Our starting design is a 92-residue helical minibinder, and it lies against a patch made mostly of strands on a thiamine-triphosphatase from a ray-finned fish. Every structure and outcome here is a computed prediction, and none comes from an experiment.

Here is the target: MSFQMSVEVERKFLCNADTLKTLQEIGAVCLGQRQFCDQYFDTPKFDLTLRDMWLRKRKGCWELKCPTTSNGTEERSGEQSKAAALCSRYKEITNLPEIQLRVKEVIKDVCADRETEMSPSQEDESWLSKINLVCFAEFTTVRRSFTLEEEGVQVDLDQADFGYHVGEIEVLLPEGGDLQSALEKIERTAGKLGLTGDQRVEGKMHVYLKSNHPEHYAKLLSEHIL

And here is the starting binder: SDDELIEEIIQVLERFEEYFKRRHPEVSEKFRQLLELLRRSNGGGDDDAMEEVIEKIEDVAEQLKEIGHPHIEKRVMQMLAELRQMREQRRQ

Computed backbone of the complex, before any changes:
């Protein structure tokens, strides 16, 4: 378990019939197949996701994805590329006390208004009730994972239980890591997989929200979060 | 089931052992030892053997961190979490 915040740089892609064969041909190591249920939490007013924060529980473990707005203070015009435009970047926090602190900070004004009306929690997750967090999304994924360890890249092939299939190329950056190097690794891997599109591919959560929370999905699009 | 979990872990660890055989023989040897321990645990039913497995996985994860294989390290840590959960359920 890591207490360090890390940055995931990832590019989503649509799988095709040759994707598995190509992964084998380029020497990827299969990490196996896993099935997991993800639950996402927010306030009824969506205070977290409207700030591009994504609170998830998976197999009893919590994760908070936060935008990397500190990257927005740098001059990126010279580093902007098609690869960067196709990628998303989030800080991942897995330390539950830190997650709780950050979430409370974001919703403290709303929480103060709502604390007298919150229902008592019957579960060991009473902190959710205290700050009015509810589960707004739940789905199961079957994931096959591969790594190109020589490149430091992971490729995941996901099948969500609501019928959406999507791939992901990921590089994990430690603090102070070189973003440009990560983008280059993703671009090389995309090239090896024969990926030629220049449009962002929607993630599982995008597709889920489009179907299950269409008004919130539209709001997220208008705010340029999705 | 526990047996299906253990079999999946064994298959993945066999691939890691083979992957490191020429690249990092000391790491490959740690995976080989881990596989021996895991096979002796007989589906996780031997608590003492499972404790040795958990300790060995922790050792392997530390070695992977030192040599810079973060994605394989992450998968090994996922295995550790799965095995700890299985052990806790058996102790219930």
């Amino acid at each position: 378990m890591s207490f360090q915040m890390s940055v995931e740089v990832e590019r989503k892609f649509l799988c095709n019939a040759d994707t598995l064969k190509t992964l084998q041909e380029i020497g990827a190591v299969c990490l196996g197949q896993r099935q997991f249920c993800d639950q996402y939490f927010d306030t009824p007013k969506f205070d977290l996701t409207l700030r591009d924060m994504w609170l998830r529980k998976r197999k009893g473990c919590w994760e908070l994805k936060c935008p990397t707005t500190s990257n927005g203070t740098e001059e990126r015009s010279g580093e902007q590329s098609k690869a960067a435009a196709l990628c998303s970047r989030y800080k991942e926090i897995t330390n539950l006390p830190e997650i709780q602190l950050r979430v409370k900070e974001v919703i403290k004004d709303v929480c103060a208004d709502r604390e007298t009306e919150m229902s008592p929690s019957q579960e060991d997750e009473s902190w959710l009730s205290k700050i009015n967090l509810v589960c707004f999304a739940e789905f199961t994924t079957v994931r096959r994972s591969f790594t190109l360890e020589e490149e430091g890249v992971q490729v995941d092939l996901d099948q969500a239980d609501f019928g959406y299939h999507v791939g992901e190329i990921e590089v994990l950056l430690p603090e102070g890591g070189d973003l440009q190097s990560a983008l280059e690794k993703i671009e090389r891997t995309a090239g090896k997989l024969g990926l030629t599109g220049d449009q962002r591919v929607e993630g599982k959560m995008h597709v889920y929200l489009k179907s299950n929370h269409p008004e919130h999905y539209a709001k997220l699009l208008s705010e340029h979060i999705l | 089931s526990d047996d299906e979990l253990i079999e999946e872990i064994i298959q993945v660890l066999e691939r890691f052992e083979e992957y490191f055989k020429r690249r990092h023989p000391e790491v490959s040897e740690k995976f080989r030892q881990l596989l021996e321990l895991l096979r002796r645990s007989n589906g996780g039913g031997d608590d003492d053997a499972m404790e040795e497995v958990i300790e060995k996985i922790e050792d392997v994860a530390e070695q992977l961190k030192e040599i810079g294989h973060p994605h394989i390290e992450k998968r090994v840590m996922q295995m550790l979490a799965e095995l700890r959960q299985m052990r806790e359920q058996r102790r219930q």

The binder's first helix runs along the target's Val29 to Gln33, with Glu8 and Arg15 hydrogen bonding to the backbone and Val12 and Phe16 resting on the target's Leu31. Further along, the binder's Tyr19 and Arg23 reach the target's Glu150. On the binder's fourth helix, His71 nestles among the target's Thr147, Gly152, Val153, Gln154 and Leu172, Arg75 bonds to the backbone of the target's Leu31, and Glu82 pairs with the target's Lys59.

We first alter the binder by Gln85Val, and its predicted grip stays about as it was. Neither side chain keeps up a contact from this spot on the fourth helix, so the starting design remains the best so far.

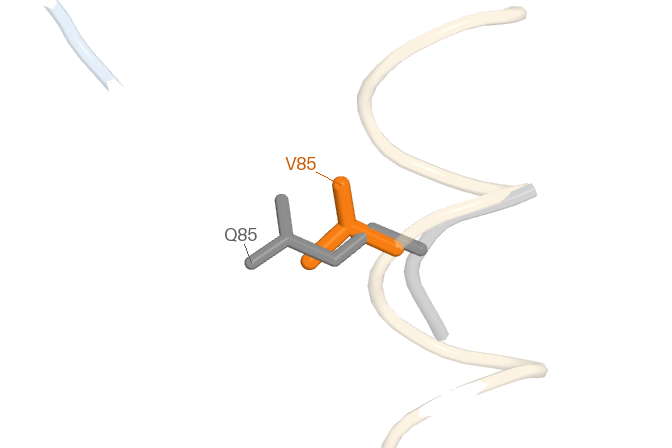
Gln85Val, with the old side chain in gray and the new in orange; target residues are blue in these close-ups, though none is near enough to appear here. The close-ups each come from a single predicted structure, whose polar contacts are dashed; the discussion ignores those that don't recur across predictions.

With Glu8Leu, the complex is likely far looser. The glutamate hydrogen bonds to the backbone of the target's Gln33, whereas leucine has no polar group to offer and finds no lasting contact.

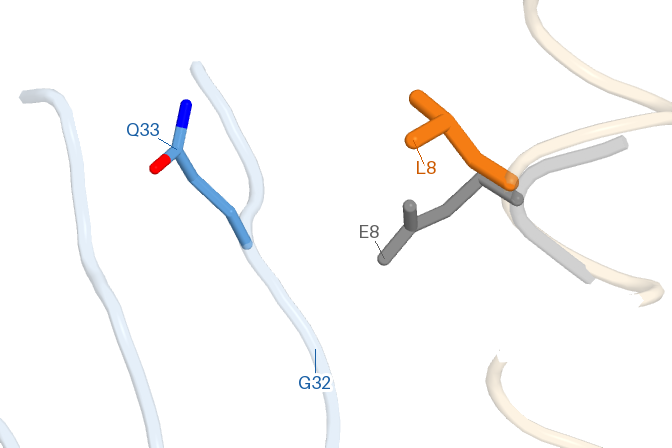
Glu8Leu beside the target's Gly32 and Gln33.

Together, Arg15His, Arg23Val and Glu82Arg compromise predicted affinity. His15 still touches the target's Cys30 but lacks the backbone bond, Val23 gives up the salt bridge to the target's Glu150, and Arg82 puts a positive charge by the target's Lys59. The binder's Glu8 and His71 lose hydrogen bonds too, and we cannot single out a cause.

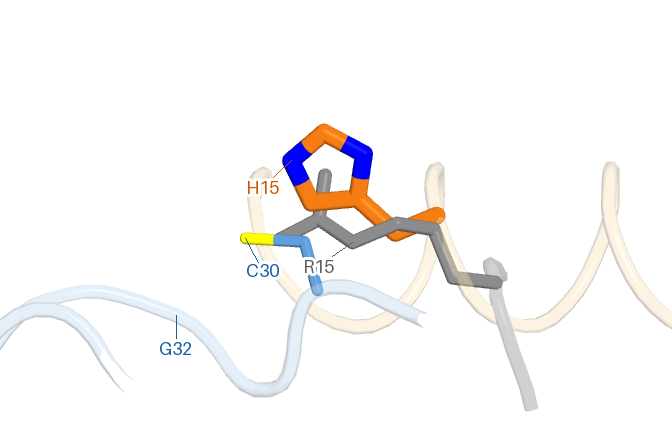
Arg15His beside the target's Cys30 and Gly32.

Glu8Val yields a far looser binder in the prediction. As with leucine, the bond to the target's Gln33 backbone vanishes and nothing replaces it. Hydrophobic side chains of different shapes fare alike, which suggests that this position needs polar reach.

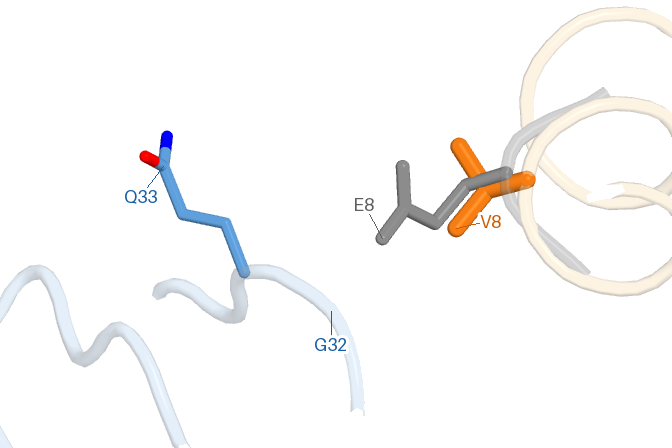
Glu8Val beside the target's Gly32 and Gln33.

Next comes Tyr19Asp, and the modelled grip loosens sharply. Aspartate still touches the target's Val29 but loses the bond to Glu150, while the binder's His69 and Ile72 lose their contacts with the target's Glu149. A short acid is probably a poor substitute for an aromatic ring so near these glutamates.

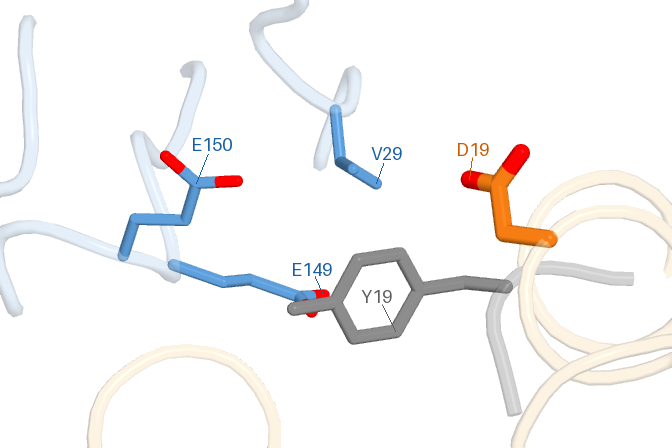
Tyr19Asp with the target's Val29, Glu149 and Glu150.

The complex bearing Arg23Phe, Pro70Arg and Gln78Asn is also likely far looser. Phe23 forfeits the salt bridge to the target's Glu150, and Asn78 no longer reaches the target's Arg34. Arg70 does find the target's Leu172, Leu173 and Pro174, but the binder shifts and Glu8 loses its backbone bond. New contacts need not make up for old ones.

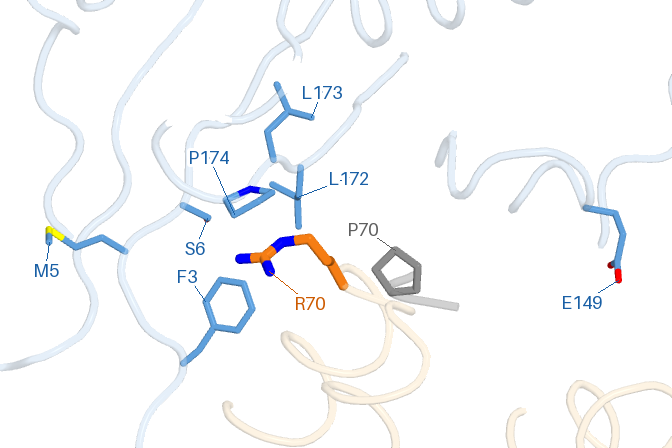
Pro70Arg among target residues including Glu149, Leu172, Leu173 and Pro174.

Arg15Phe, Phe16Glu and Lys74Arg together severely compromise predicted affinity. Arg15 and Phe16 had covered the target's Val29 to Leu31, while Lys74 only grazed its Glu170 and Leu172. The variant cannot be placed reliably on the target, so there are no new contacts to explain the result.

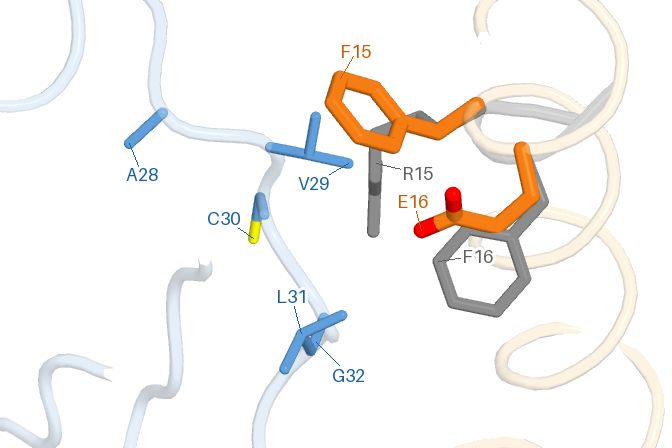
Arg15Phe and Phe16Glu, laid onto the earlier design's pose, beside the target's Ala28 to Gly32.

Applying Arg15Leu, Asp48Glu and Ala61Ile gives a binder predicted to be looser. Positions 48 and 61, on the third helix, stay clear of the target. Leu15 cannot make arginine's bond to the target's Cys30 and only brushes Leu31 and Gly32. The binder moves, gaining salt bridges to the target's Lys59 and Glu149 but losing first-helix contacts with Val29, Leu31 and Gln33. The blame cannot be assigned to one mutation.

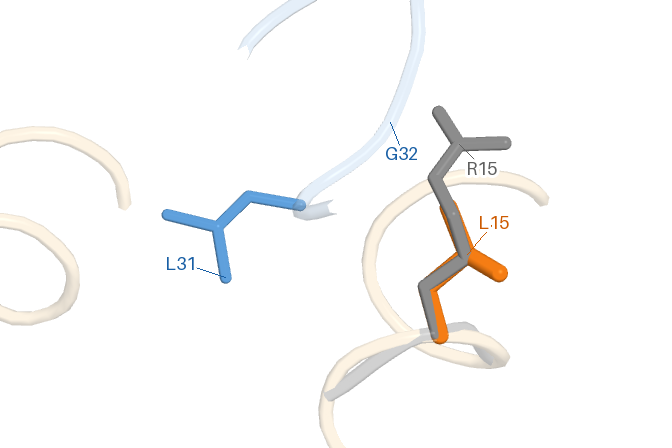
Arg15Leu, with the old binder laid onto the new pose, beside the target's Leu31 and Gly32.

Now we alter the binder by Leu5Asp, Phe16Gln and Gln89Arg, and its predicted grip tightens. Leu5 made no lasting contact, but Asp5 forms a salt bridge with the target's Lys59. Gln16 only skims the target's Leu31, where phenylalanine lay against both Val29 and Leu31, and position 89 stays out of contact. The binder settles differently, with Glu8 leaving the target's Gln33 to pair with Arg34 and bond to the backbone of Gln35. Matching acids to this basic patch plausibly helps, though no mutation is tested alone. All three carry forward in the best design so far.

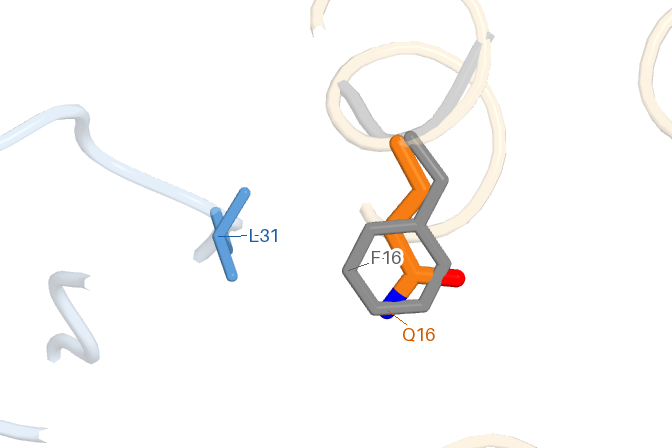
Phe16Gln, with the old binder laid onto the new pose, beside the target's Leu31.

With Arg15Leu, His71Arg and Glu73Met added, the complex is likely far looser. Leu15 lies against the target's Cys30 and Leu31, and Met73 touches its Phe3 as the glutamate did. Arg71 gains a salt bridge to the target's Glu170 but loses histidine's backbone bonds to Gly152 and Glu170, and the binder's Glu8 loses its bridge to the target's Arg34. The compact histidine may simply fit this niche better.

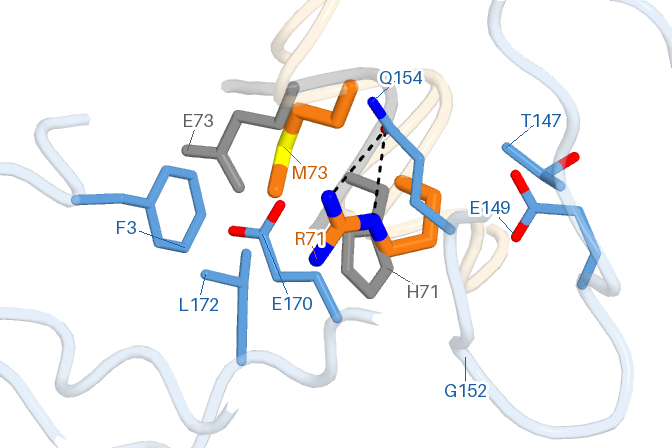
His71Arg and Glu73Met among target residues including Phe3, Gly152, Gln154, Glu170 and Leu172.

The Val12Asn mutation boosts predicted affinity. Valine merely leans on the target's Arg34. Asparagine keeps that contact, adds Gly32 and hydrogen bonds to the backbone of Gln33, the residue that the binder's Glu8 has left. A small amide seems well suited to this exposed backbone, and Asn12 joins the best design so far.

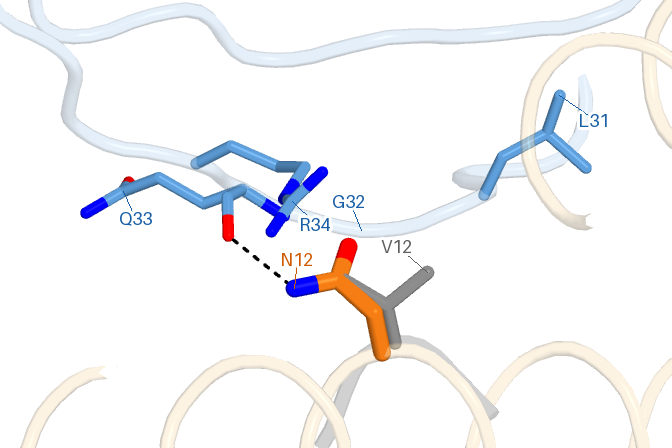
Val12Asn beside the target's Leu31, Gly32, Gln33 and Arg34.

Tyr19Phe yields a binder predicted to be about equivalent. The ring still rests on the target's Val29 and Thr147, and touches Glu149 in place of bonding to it. Taken with the aspartate variant, this suggests that the ring matters more than the hydroxyl. We keep tyrosine.

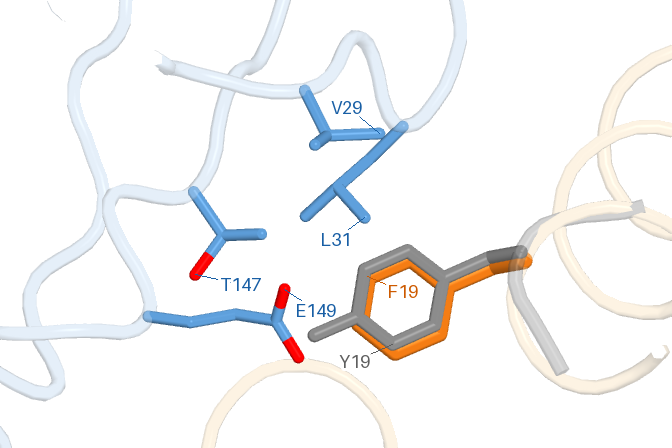
Tyr19Phe with the target's Val29, Leu31, Thr147 and Glu149.

When we introduce Arg75Met, the modelled grip loosens. Arginine lies along the target's Leu31 and hydrogen bonds to both its backbone and Ser145. Methionine makes neither bond and hardly reaches Leu31, so the polar tip is probably what holds this side chain in place.

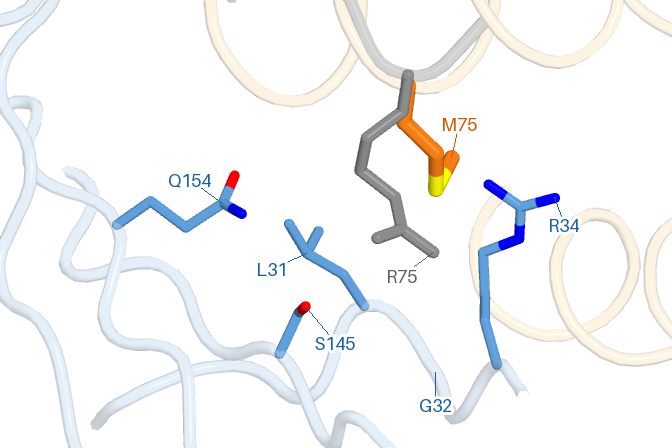
Arg75Met with the target's Leu31, Gly32, Arg34, Ser145 and Gln154.

The complex bearing Arg15Leu, Leu37Ala and Glu66Arg is likely about as tight as with the best design so far, which stays unchanged. Positions 37 and 66 are out of contact, and Leu15 keeps the target's Leu31 while losing Cys30. The binder's His71 also drops its bond to the target's Gly152. Arg15 makes no backbone bond in this pose, which may be why leucine can stand in.

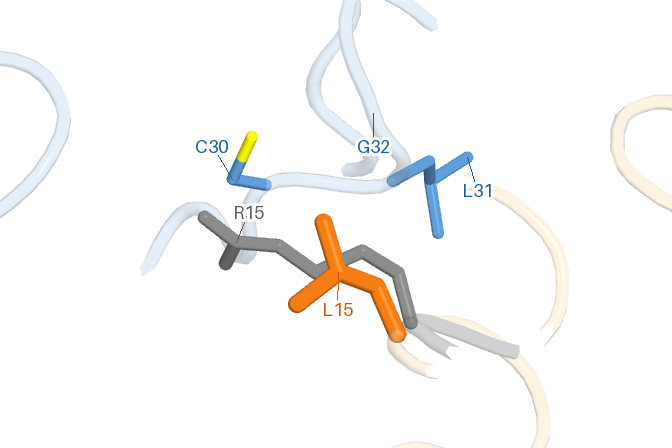
Arg15Leu beside the target's Cys30, Leu31 and Gly32.

The Asn12His mutation greatly compromises predicted affinity. Histidine bonds to the backbone of the target's Leu31 in place of Gln33 and loses contact with Gly32 and Arg34. The binder's Gln16, which had come to bond with that Leu31 backbone, lets go, and Glu8 loses its bridge to the target's Arg34. The ring is probably too bulky for asparagine's place.

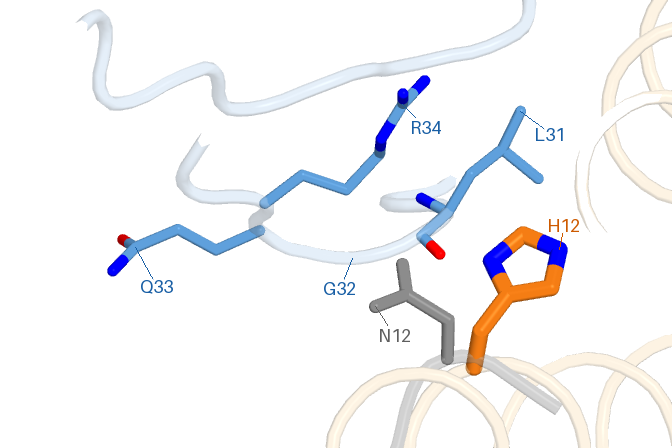
Asn12His beside the target's Leu31, Gly32, Gln33 and Arg34.

Applying Arg23Phe, Glu82Arg and Gln92Leu gives a far looser predicted binder. Phe23 loses the salt bridge, now with the target's Glu149, and position 92 stays out of contact. Glu82 had paired with the target's Arg34, whereas Arg82 sits against the like-charged Lys59, and the bridges from the binder's Asp5 and Glu8 to Lys59 and Arg34 break. Charge repulsion is a plausible contributor, though it is not isolated.

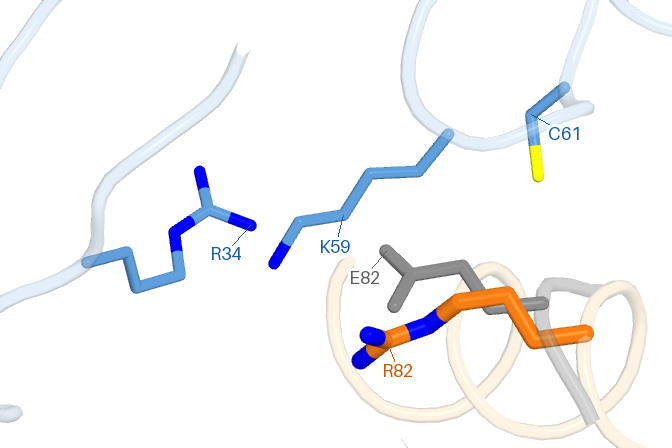
Glu82Arg with the target's Arg34, Lys59 and Cys61.

We alter the binder by Gln85Val again, and its predicted grip is again about the same. In the present pose position 85 touches the target's Gly60, but either side chain manages that, and glutamine stays.

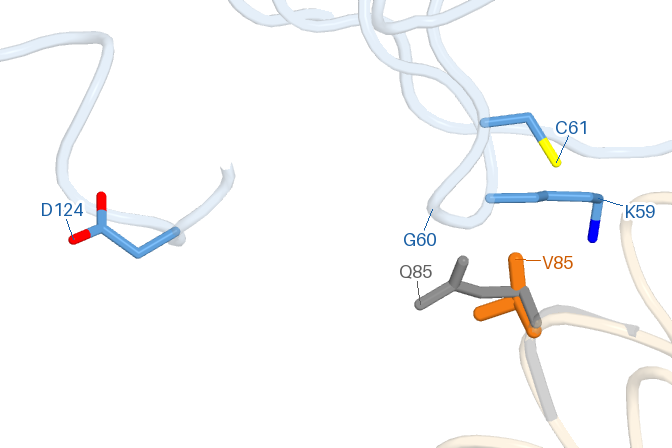
Gln85Val near the target's Lys59, Gly60, Cys61 and Asp124.

The best design overall therefore carries Leu5Asp, Val12Asn, Phe16Gln and Gln89Arg. It is predicted to bind far better than the start, and its interface is modelled with confidence.

Here is its sequence: SDDEDIEEIIQNLERQEEYFKRRHPEVSEKFRQLLELLRRSNGGGDDDAMEEVIEKIEDVAEQLKEIGHPHIEKRVMQMLAELRQMRERRRQ

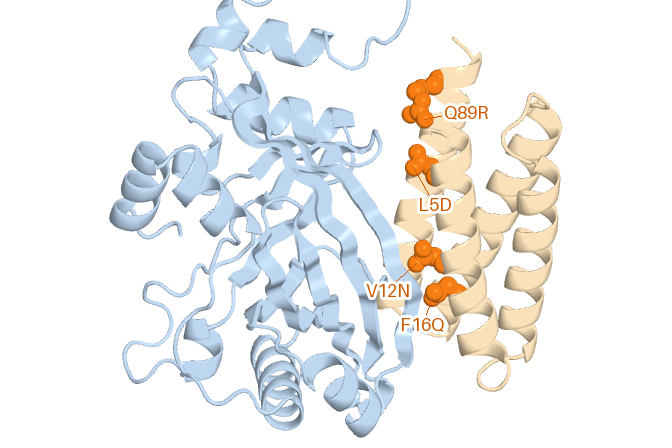
The final complex, with the target in pale blue, the binder in pale orange and the side chains that differ from the start as orange spheres.

So what does this target want? The predictions favor acids at binder positions 5, 8 and 82, facing the target's Arg34 and Lys59, with the most direct evidence at position 8. They favor hydrogen bonds along the target's exposed backbone, from a small amide at position 12 to Gln33, and from arginine at 75 to Leu31, where the binder's Gln16 also bonds. They favor an aromatic ring at position 19, over the target's Val29 and Thr147.

On evidence from combined mutations only, they also favor keeping histidine at 71, between the target's Gly152 and Glu170, and arginine at 23, opposite its Glu149. The binder's Lys74 adds salt bridges to the target's Glu92 and Glu170, while positions 15 and 85 appear more forgiving in the final pose. The predictions argue against Leu or Val at 8, a bulky ring at 12, a short acid at 19, losing the polar tip at 75 and, more tentatively, a positive charge at 82.